Designing a minibinder against the protease Prp

The target is Prp from Clostridia, a cysteine protease that processes a ribosomal protein. The site is a largely helical surface of small and hydrophobic residues, with polar and charged side chains at its margins.

Target sequence: MRSNGTTVAFYKRSDGMLVGYKAQGHSDYADAGSDIVCAAVSALTQATANGITKILKAPARYSQNDRDAVLELRLSDACSDDLVDRAQLLFETLLQAVQSIQADFPQNVRVIFKEWR

The starting binder, a helical protein of 65 residues: EEEEEEEEDEEEEYAYQILMLAEIAKDFAKGKKEEAKKAIEEFLDNIKNPKAKKQFYQHLLIFLR

Structure prediction before any mutation:
């Protein structure tokens, strides 16, 4: 199956808690609308990462590769249960935001869930 | 009691701002450029926390060009 545009994968623990996400976009030359949607997802994922690390001050691993338009955030295993619970607001907000974009631009954004070990 | 809720309110306010950012981006992607720029100005004006305001402004720069 071919995936165009931006894919946002949310990492889900076995208990259903969200513990991270990876946004992997493309900057293909296919269309200008894809560029705007990709930029929007990038802005949302970066804003969410700032919320996790700077507002909640939750220990998290953050990586960004501008060349490949990849941004990944993962809560550290050291993250307390309280911080994981509080992070749900921000993770679910990001999920809702990208799903809202996906509803209007289904060819440009895809949301998936991945099990976290 | 109220001080403890203050931190929780900050998180909820930030989440709301993320949702508003998504709506602005959808307006841009739909070609509603003037509505989106006006919404950006109102959005940023309503952010009182200067650190959050700077962060959201940086994310919105691509749309202000």
């Amino acid at each position: 199956m071919r995936s165009n545009g931006t894919t946002v994968a949310f990492y889900k623990r076995s208990d259903g808690m969200l513990v991270g996400y990876k946004a992997q976009g493309h900057s293909d030359y296919a269309d200008a609308g894809s560029d705007i949607v990709c930029a929007a997802v990038s802005a949302l994922t970066q804003a969410t990462a700032n919320g996790i690390t700077k507002i909640l001050k939750a220990p998290a691993r953050y990586s960004q590769n501008d060349r490949d338009a990849v941004l990944e955030l993962r809560l550290s295993d050291a993250c307390s249960d309280d911080l994981v619970d509080r992070a749900q607001l921000l993770f679910e907000t990001l999920l809702q935001a990208v799903q809202s974009i996906q509803a209007d631009f289904p060819q440009n954004v895809r949301v998936i869930f991945k099990e976290w070990r | 009691e109220e001080e403890e809720e203050e931190e929780e309110d900050e998180e909820e306010e930030y989440a709301y701002q993320i949702l508003m950012l998504a709506e602005i981006a959808k307006d841009f992607a739909k070609g509603k450029k003037e509505e989106a720029k006006k919404a950006i100005e109102e959005f940023l004006d309503n952010i009182k926390n200067p650190k959050a305001k700077k962060q959201f402004y940086q994310h919105l720069l691509i749309f202000l060009r």

The binder's first helix runs along the site, from target Arg86 to target Phe105, and its third helix lies near target Ala43. All structures and effects here are computed from predicted complexes, not measured. Every mutation is in the binder, and each mutant is made from, and compared with, the best design so far, called the working design.

The p.Leu21Glu, p.Lys26Thr, p.Lys30Arg mutant shows far poorer predicted binding. It has no reliable modelled placement, so we reason from the old contacts. Leu21 rests against target Ala43 and Leu44, an unwelcoming place for a charge, and threonine is probably too short to keep Lys26's salt bridge to target Asp104.

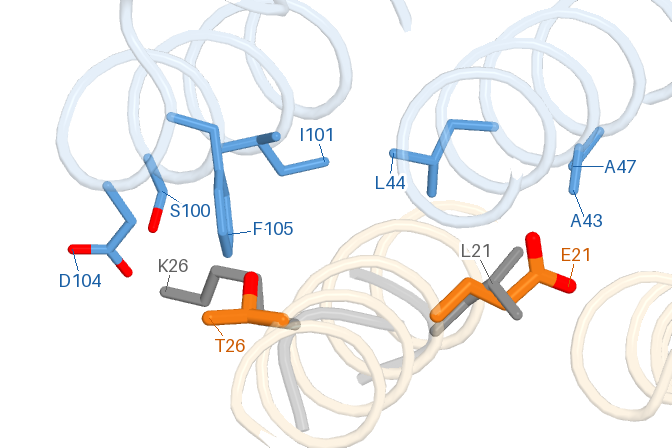
Mutations p.Lys26Thr and p.Leu21Glu near target Ala43, Leu44, Ser100 and Asp104, with old side chains gray, new ones orange and target residues blue. The close-ups each come from a single predicted structure, whose polar contacts are dashed; the text counts only contacts that most of the models share.

Against the target, the p.Glu10Lys, p.Ala29Phe, p.Lys30Glu mutant is predicted to perform far worse than the working design. Its position on the target is uncertain. Phenylalanine may crowd target Phe105, which Ala29 touches, and Glu30 may repel target Asp104, but neither effect is isolated.

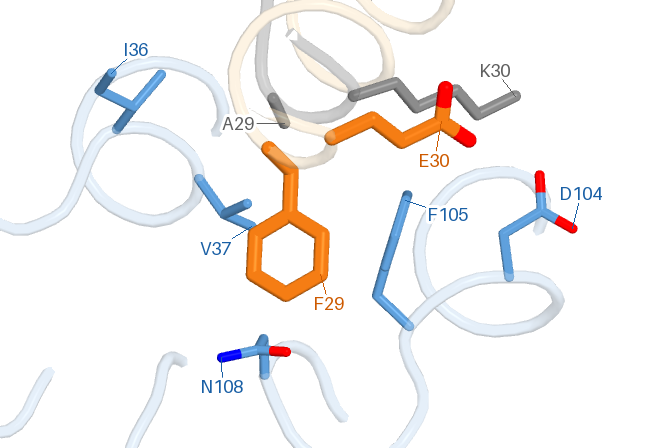
Mutations p.Ala29Phe and p.Lys30Glu near target Ile36, Asp104 and Phe105.

Take p.Glu11Gln, p.Ala15Gln and p.Lys30His together: the mutant is expected to bind far worse, and again no dependable complex emerges. It gives up the charges that pair with target Arg86 and Asp104. It also puts a long polar side chain where Ala15 fits against target Leu89 and Thr93.

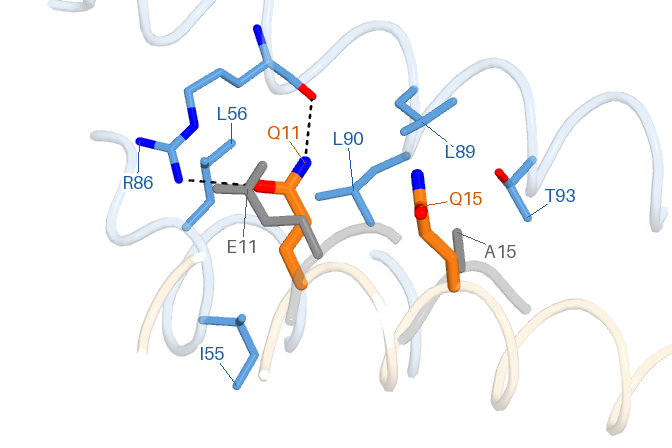
Mutations p.Glu11Gln and p.Ala15Gln near target Arg86, Leu89 and Thr93.

The mutation p.Gln55Glu appears beneficial to predicted binding. Gln55, in the third helix, lies against target Asn50, whereas the similarly shaped glutamate forms a salt bridge with target Lys54. The added charge plausibly suits this polar margin. The mutant becomes the working design.

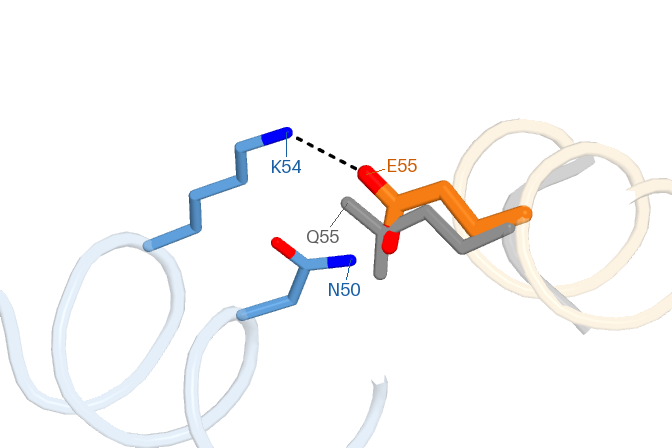
Mutation p.Gln55Glu with target Asn50 and Lys54.

With p.Ala25Leu, p.Glu55Thr and p.Phe63Leu, the binder is predicted to hold the target about as tightly as before. Leu25 keeps alanine's contact with target Ala40, Thr55 loses the salt bridge, and Leu63 only grazes target Ile36. A new hydrogen bond from binder His59 to target Gln46 may offset some losses. The working design stays.

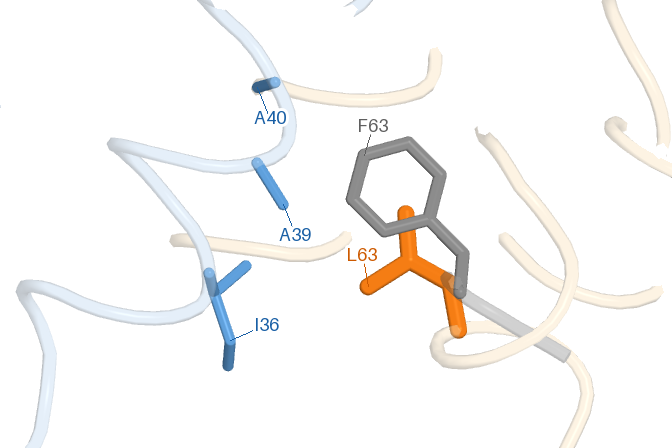
Mutation p.Phe63Leu with target Ile36, Ala39 and Ala40.

For p.Leu21Phe, the expected effect on affinity is beneficial. The ring keeps leucine's contacts with target Ala43 and Leu44 and, in this model, also reaches target Ala40. Alanines leave room on a helix surface, which a larger hydrophobic side chain probably fills better. We carry Phe21 forward.

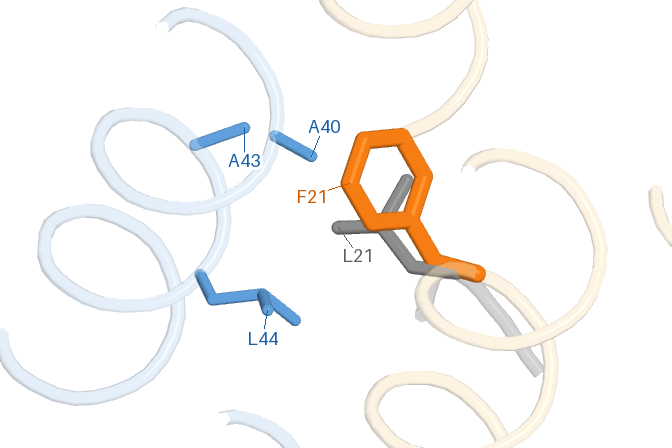
Mutation p.Leu21Phe with target Ala40, Ala43 and Leu44.

The p.Glu1Ser, p.His59Lys mutant shows better predicted binding. Position 1 has no lasting contact with the target in either form. His59 touches target Ala43 and Gln46, while Lys59 lies along Ala43 and Ala47, presumably using its hydrocarbon stem. That makes position 59 the likelier contributor, though it is not tested alone. Both mutations join the working design.

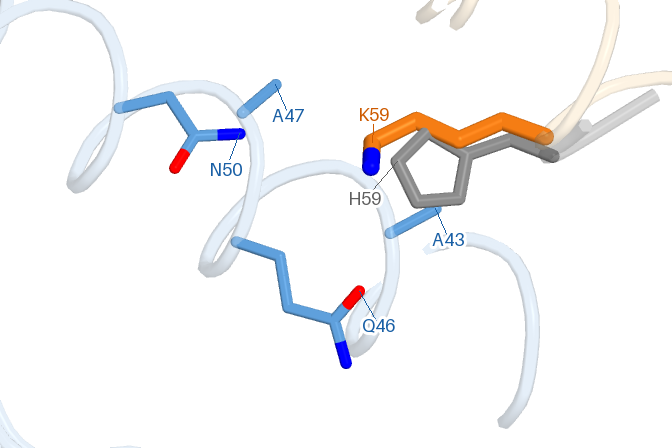
Mutation p.His59Lys with target Ala43, Gln46 and Ala47.

The p.Glu11Trp, p.Lys26Ser mutant performs far worse than the working design in the prediction. Trp11 trades the salt bridge to target Arg86 for a backbone hydrogen bond and broad contact around target Ile55, Leu56 and Leu90. Ser26 loses lysine's bonds to target Ser100 and Asp104, and binder Ala15 and Leu19 lose contacts too. Either mutation could be responsible, and a well-surrounded new side chain does not guarantee a better interface.

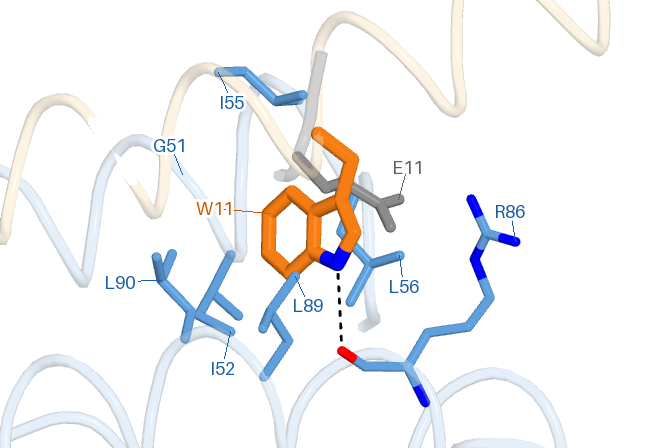
Mutation p.Glu11Trp among target Ile55, Leu56, Arg86 and Leu90.

Consider p.Ala39Leu: this mutant is expected to bind worse. Binder position 39 sits in the second helix and makes no steady contact with the target as either residue. The contacts do not explain the loss, although the extra bulk might disturb the binder's own fold.

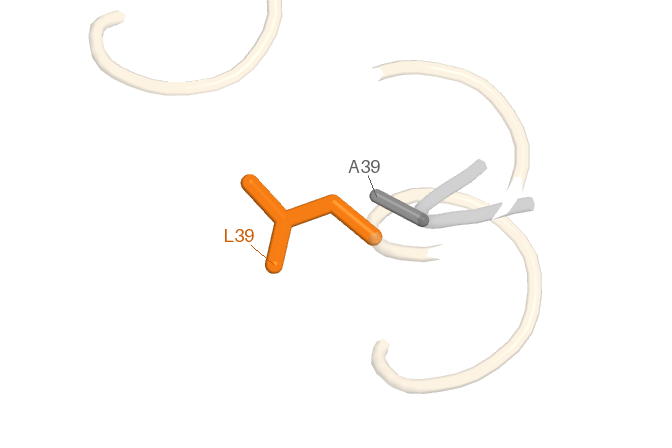
Mutation p.Ala39Leu, with no target residue near enough to draw.

The combination of p.Glu10Phe, p.Ile18Ala and p.Phe21Met appears strongly detrimental to predicted binding, and no trustworthy arrangement is found. Glu10 ordinarily touches target Ile55, Ile18 meets target Ala47 and Thr93, and Phe21 covers target Ala43 and Leu44. Shrinking the latter two may hollow out the hydrophobic centre.

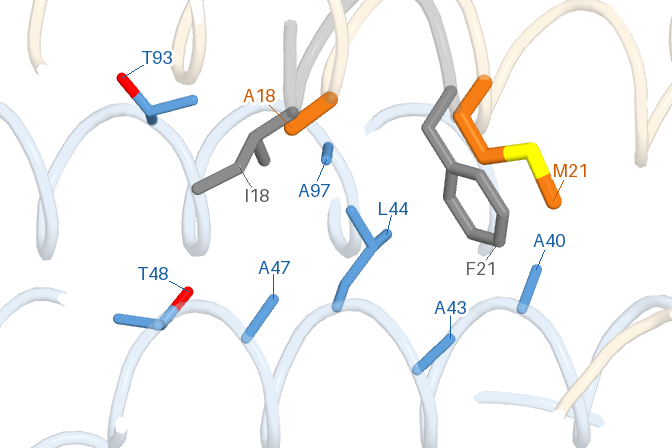
Mutations p.Ile18Ala and p.Phe21Met near target Ala43, Leu44, Ala47 and Thr93.

With p.Ala29Ser, the binder is predicted to hold the target far more loosely, and its placement becomes uncertain. Ala29 nestles against target Ile36 and Phe105. Serine adds only a hydroxyl, but that group may find no partner among these hydrophobic neighbours, and serine also favors helices less than alanine does.

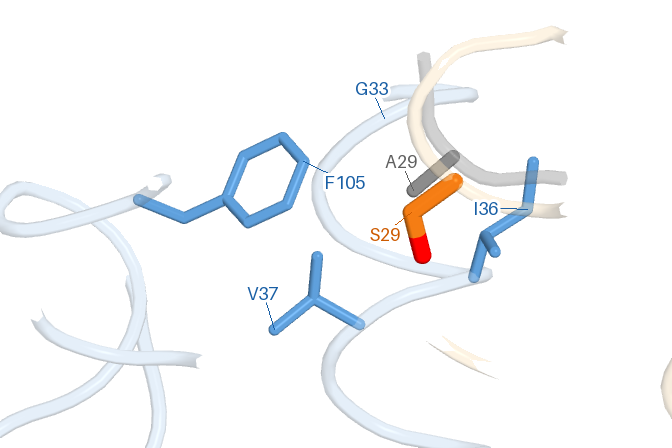
Mutation p.Ala29Ser near target Ile36 and Phe105.

For p.Glu7Met, no real effect on affinity is expected. The salt bridge to target Arg86 gives way to glancing contact with target Ile55, Leu56 and Arg86. The exchange seems roughly even, and the working design keeps Glu7.

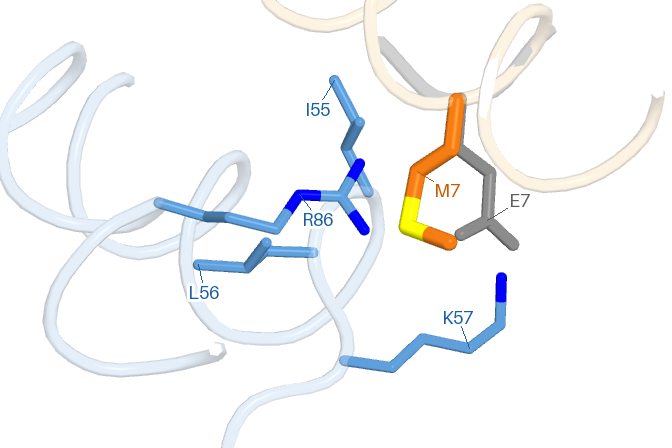
Mutation p.Glu7Met with target Ile55, Leu56 and Arg86.

The p.Glu12Asp, p.Phe63Leu mutant shows essentially unchanged predicted binding. Position 12 only brushes target Leu89 with either acid. Leu63 keeps the ring's contacts with target Ile36 and Ala40 and adds target Ala39, suggesting that an aromatic residue is not essential here. Neither mutation is kept.

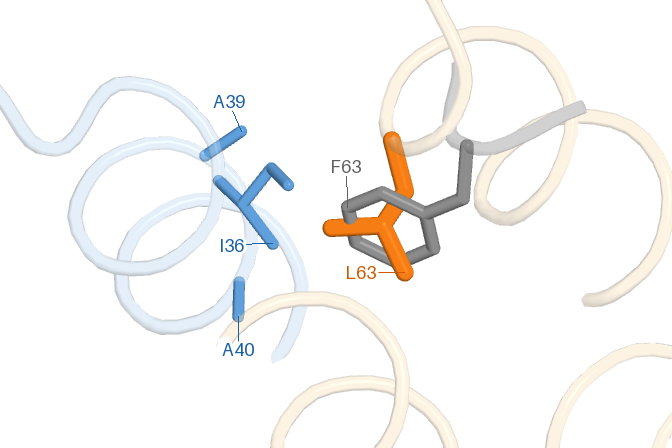
Mutation p.Phe63Leu with target Ile36, Ala39 and Ala40.

Against the target, the p.Glu7Met, p.Glu11Leu, p.Glu12Lys mutant is predicted to perform better than the working design. Met7 now settles against target Ile55, Leu56 and Arg86, and Leu11 against target Ile55, Leu56 and Leu90. Both lose their salt bridges to Arg86, but binder Glu8 takes over that role. Lys12 still only skims target Leu89. Since Met7 alone makes little difference, the gain seems to need its companions, plausibly through shared cover of this hydrophobic patch. All three are carried forward.

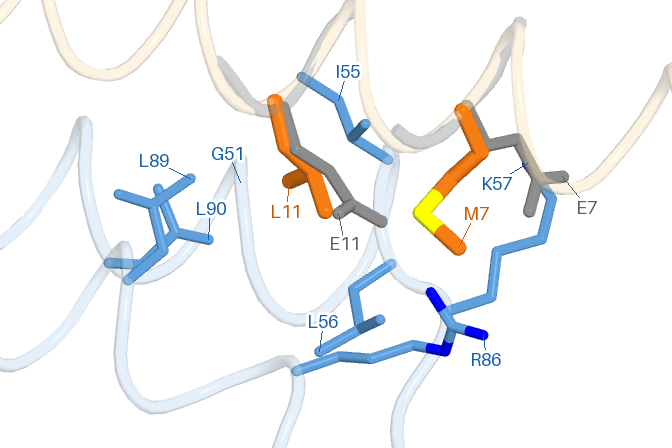
Mutations p.Glu11Leu and p.Glu7Met with target Ile55, Leu56, Arg86 and Leu90.

Now take p.Tyr14Leu: the mutant is expected to bind far worse. Tyr14 lies over target Ala47, Gly51 and Ile55 and hydrogen bonds to the backbone of Ala47. Leucine keeps Ile55 and reaches target Leu90 but loses the rest. Glycine leaves a helix surface open, which probably suits a flat ring with a hydroxyl at its tip.

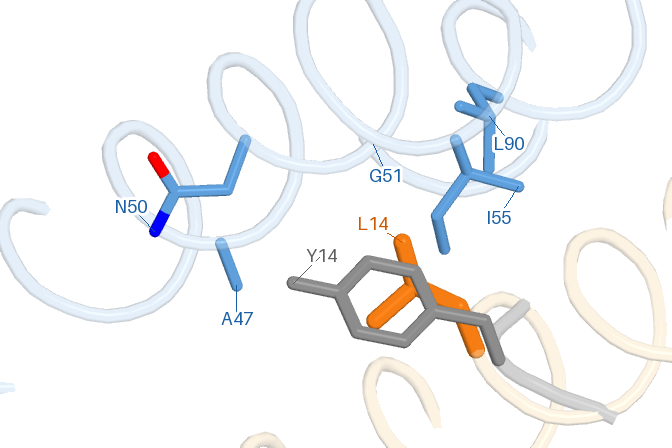
Mutation p.Tyr14Leu with target Ala47, Gly51, Ile55 and Leu90.

The set p.Tyr14Leu, p.Met20Lys and p.Lys38Ala appears strongly detrimental to predicted binding. Binder positions 20 and 38 stay clear of the target. Leu14 does touch target Ala47 here, but the hydrogen bond and the Gly51 contact are again missing. Losing tyrosine is probably explanation enough.

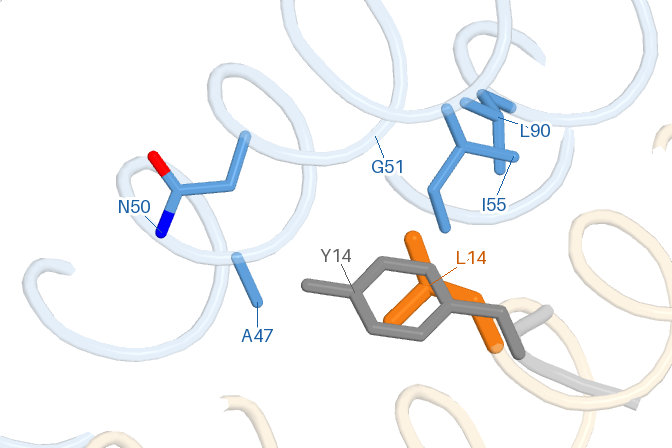
Mutation p.Tyr14Leu with target Ala47, Gly51 and Ile55.

With p.Tyr14Asp and p.Lys59Ala, the binder is predicted to hold the target far more loosely. Asp14 also lacks the backbone bond, and it sets a charge against target Ile55 and Leu90. Ala59 loses target Ala47 and only grazes target Ala39 and Ala43. Both mutations may cost something.

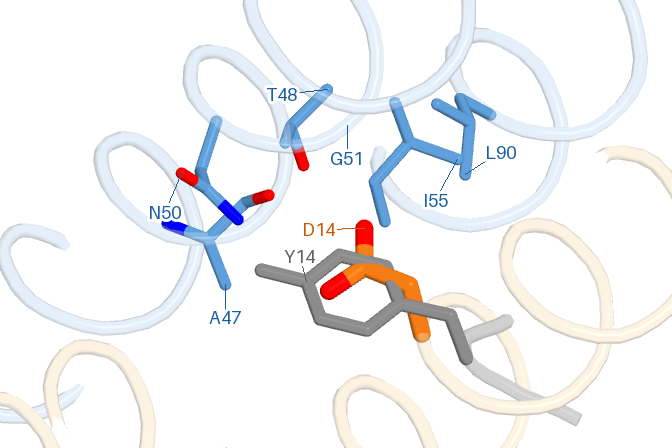
Mutation p.Tyr14Asp with target Ala47, Gly51, Ile55 and Leu90.

For p.Lys30Ser, little or no effect on affinity is expected. Serine gives up the salt bridge to target Asp104 and makes only faint contact with target Phe105. The bridge may be dispensable because binder Lys26 also pairs with Asp104. The working design keeps Lys30.

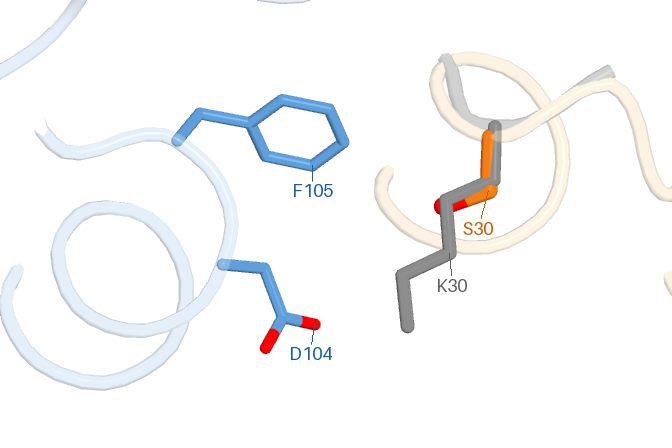
Mutation p.Lys30Ser with target Asp104 and Phe105.

The best design overall carries p.Glu1Ser, p.Glu7Met, p.Glu11Leu, p.Glu12Lys, p.Leu21Phe, p.Gln55Glu and p.His59Lys. Its predicted binding is far better than that of the starting binder, and its interface is modelled with confidence.

Final sequence: SEEEEEMEDELKEYAYQILMFAEIAKDFAKGKKEEAKKAIEEFLDNIKNPKAKKEFYQKLLIFLR

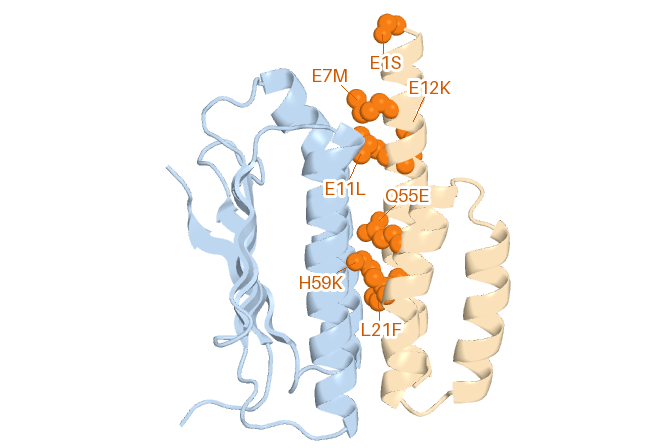
The whole final complex, with the target pale blue, the binder pale orange and side chains that differ from the start as orange spheres.

The predictions favor a first helix with a mostly hydrophobic face. Single mutations give the clearest evidence, supporting tyrosine at binder position 14 to reach the target Ala47 backbone, phenylalanine at 21 over target Ala43 and Leu44, and small, nonpolar alanine at 29 against target Ile36 and Phe105. Combined mutations suggest methionine and leucine at 7 and 11 for the patch around target Leu56, with Ala15 and Ile18 retained in the centre.

At the margins, the predictions favor binder Glu55, which hydrogen bonds to target Asn50 in the final model, and, less certainly, long lysines at 26 and 59, with Glu8 facing target Arg86. Binder position 30 tolerates serine, and 63 tolerates leucine. The changes to avoid are loss of Tyr14, a polar group at 29, leucine at binder position 39 and, more tentatively, charged or smaller side chains in the hydrophobic centre.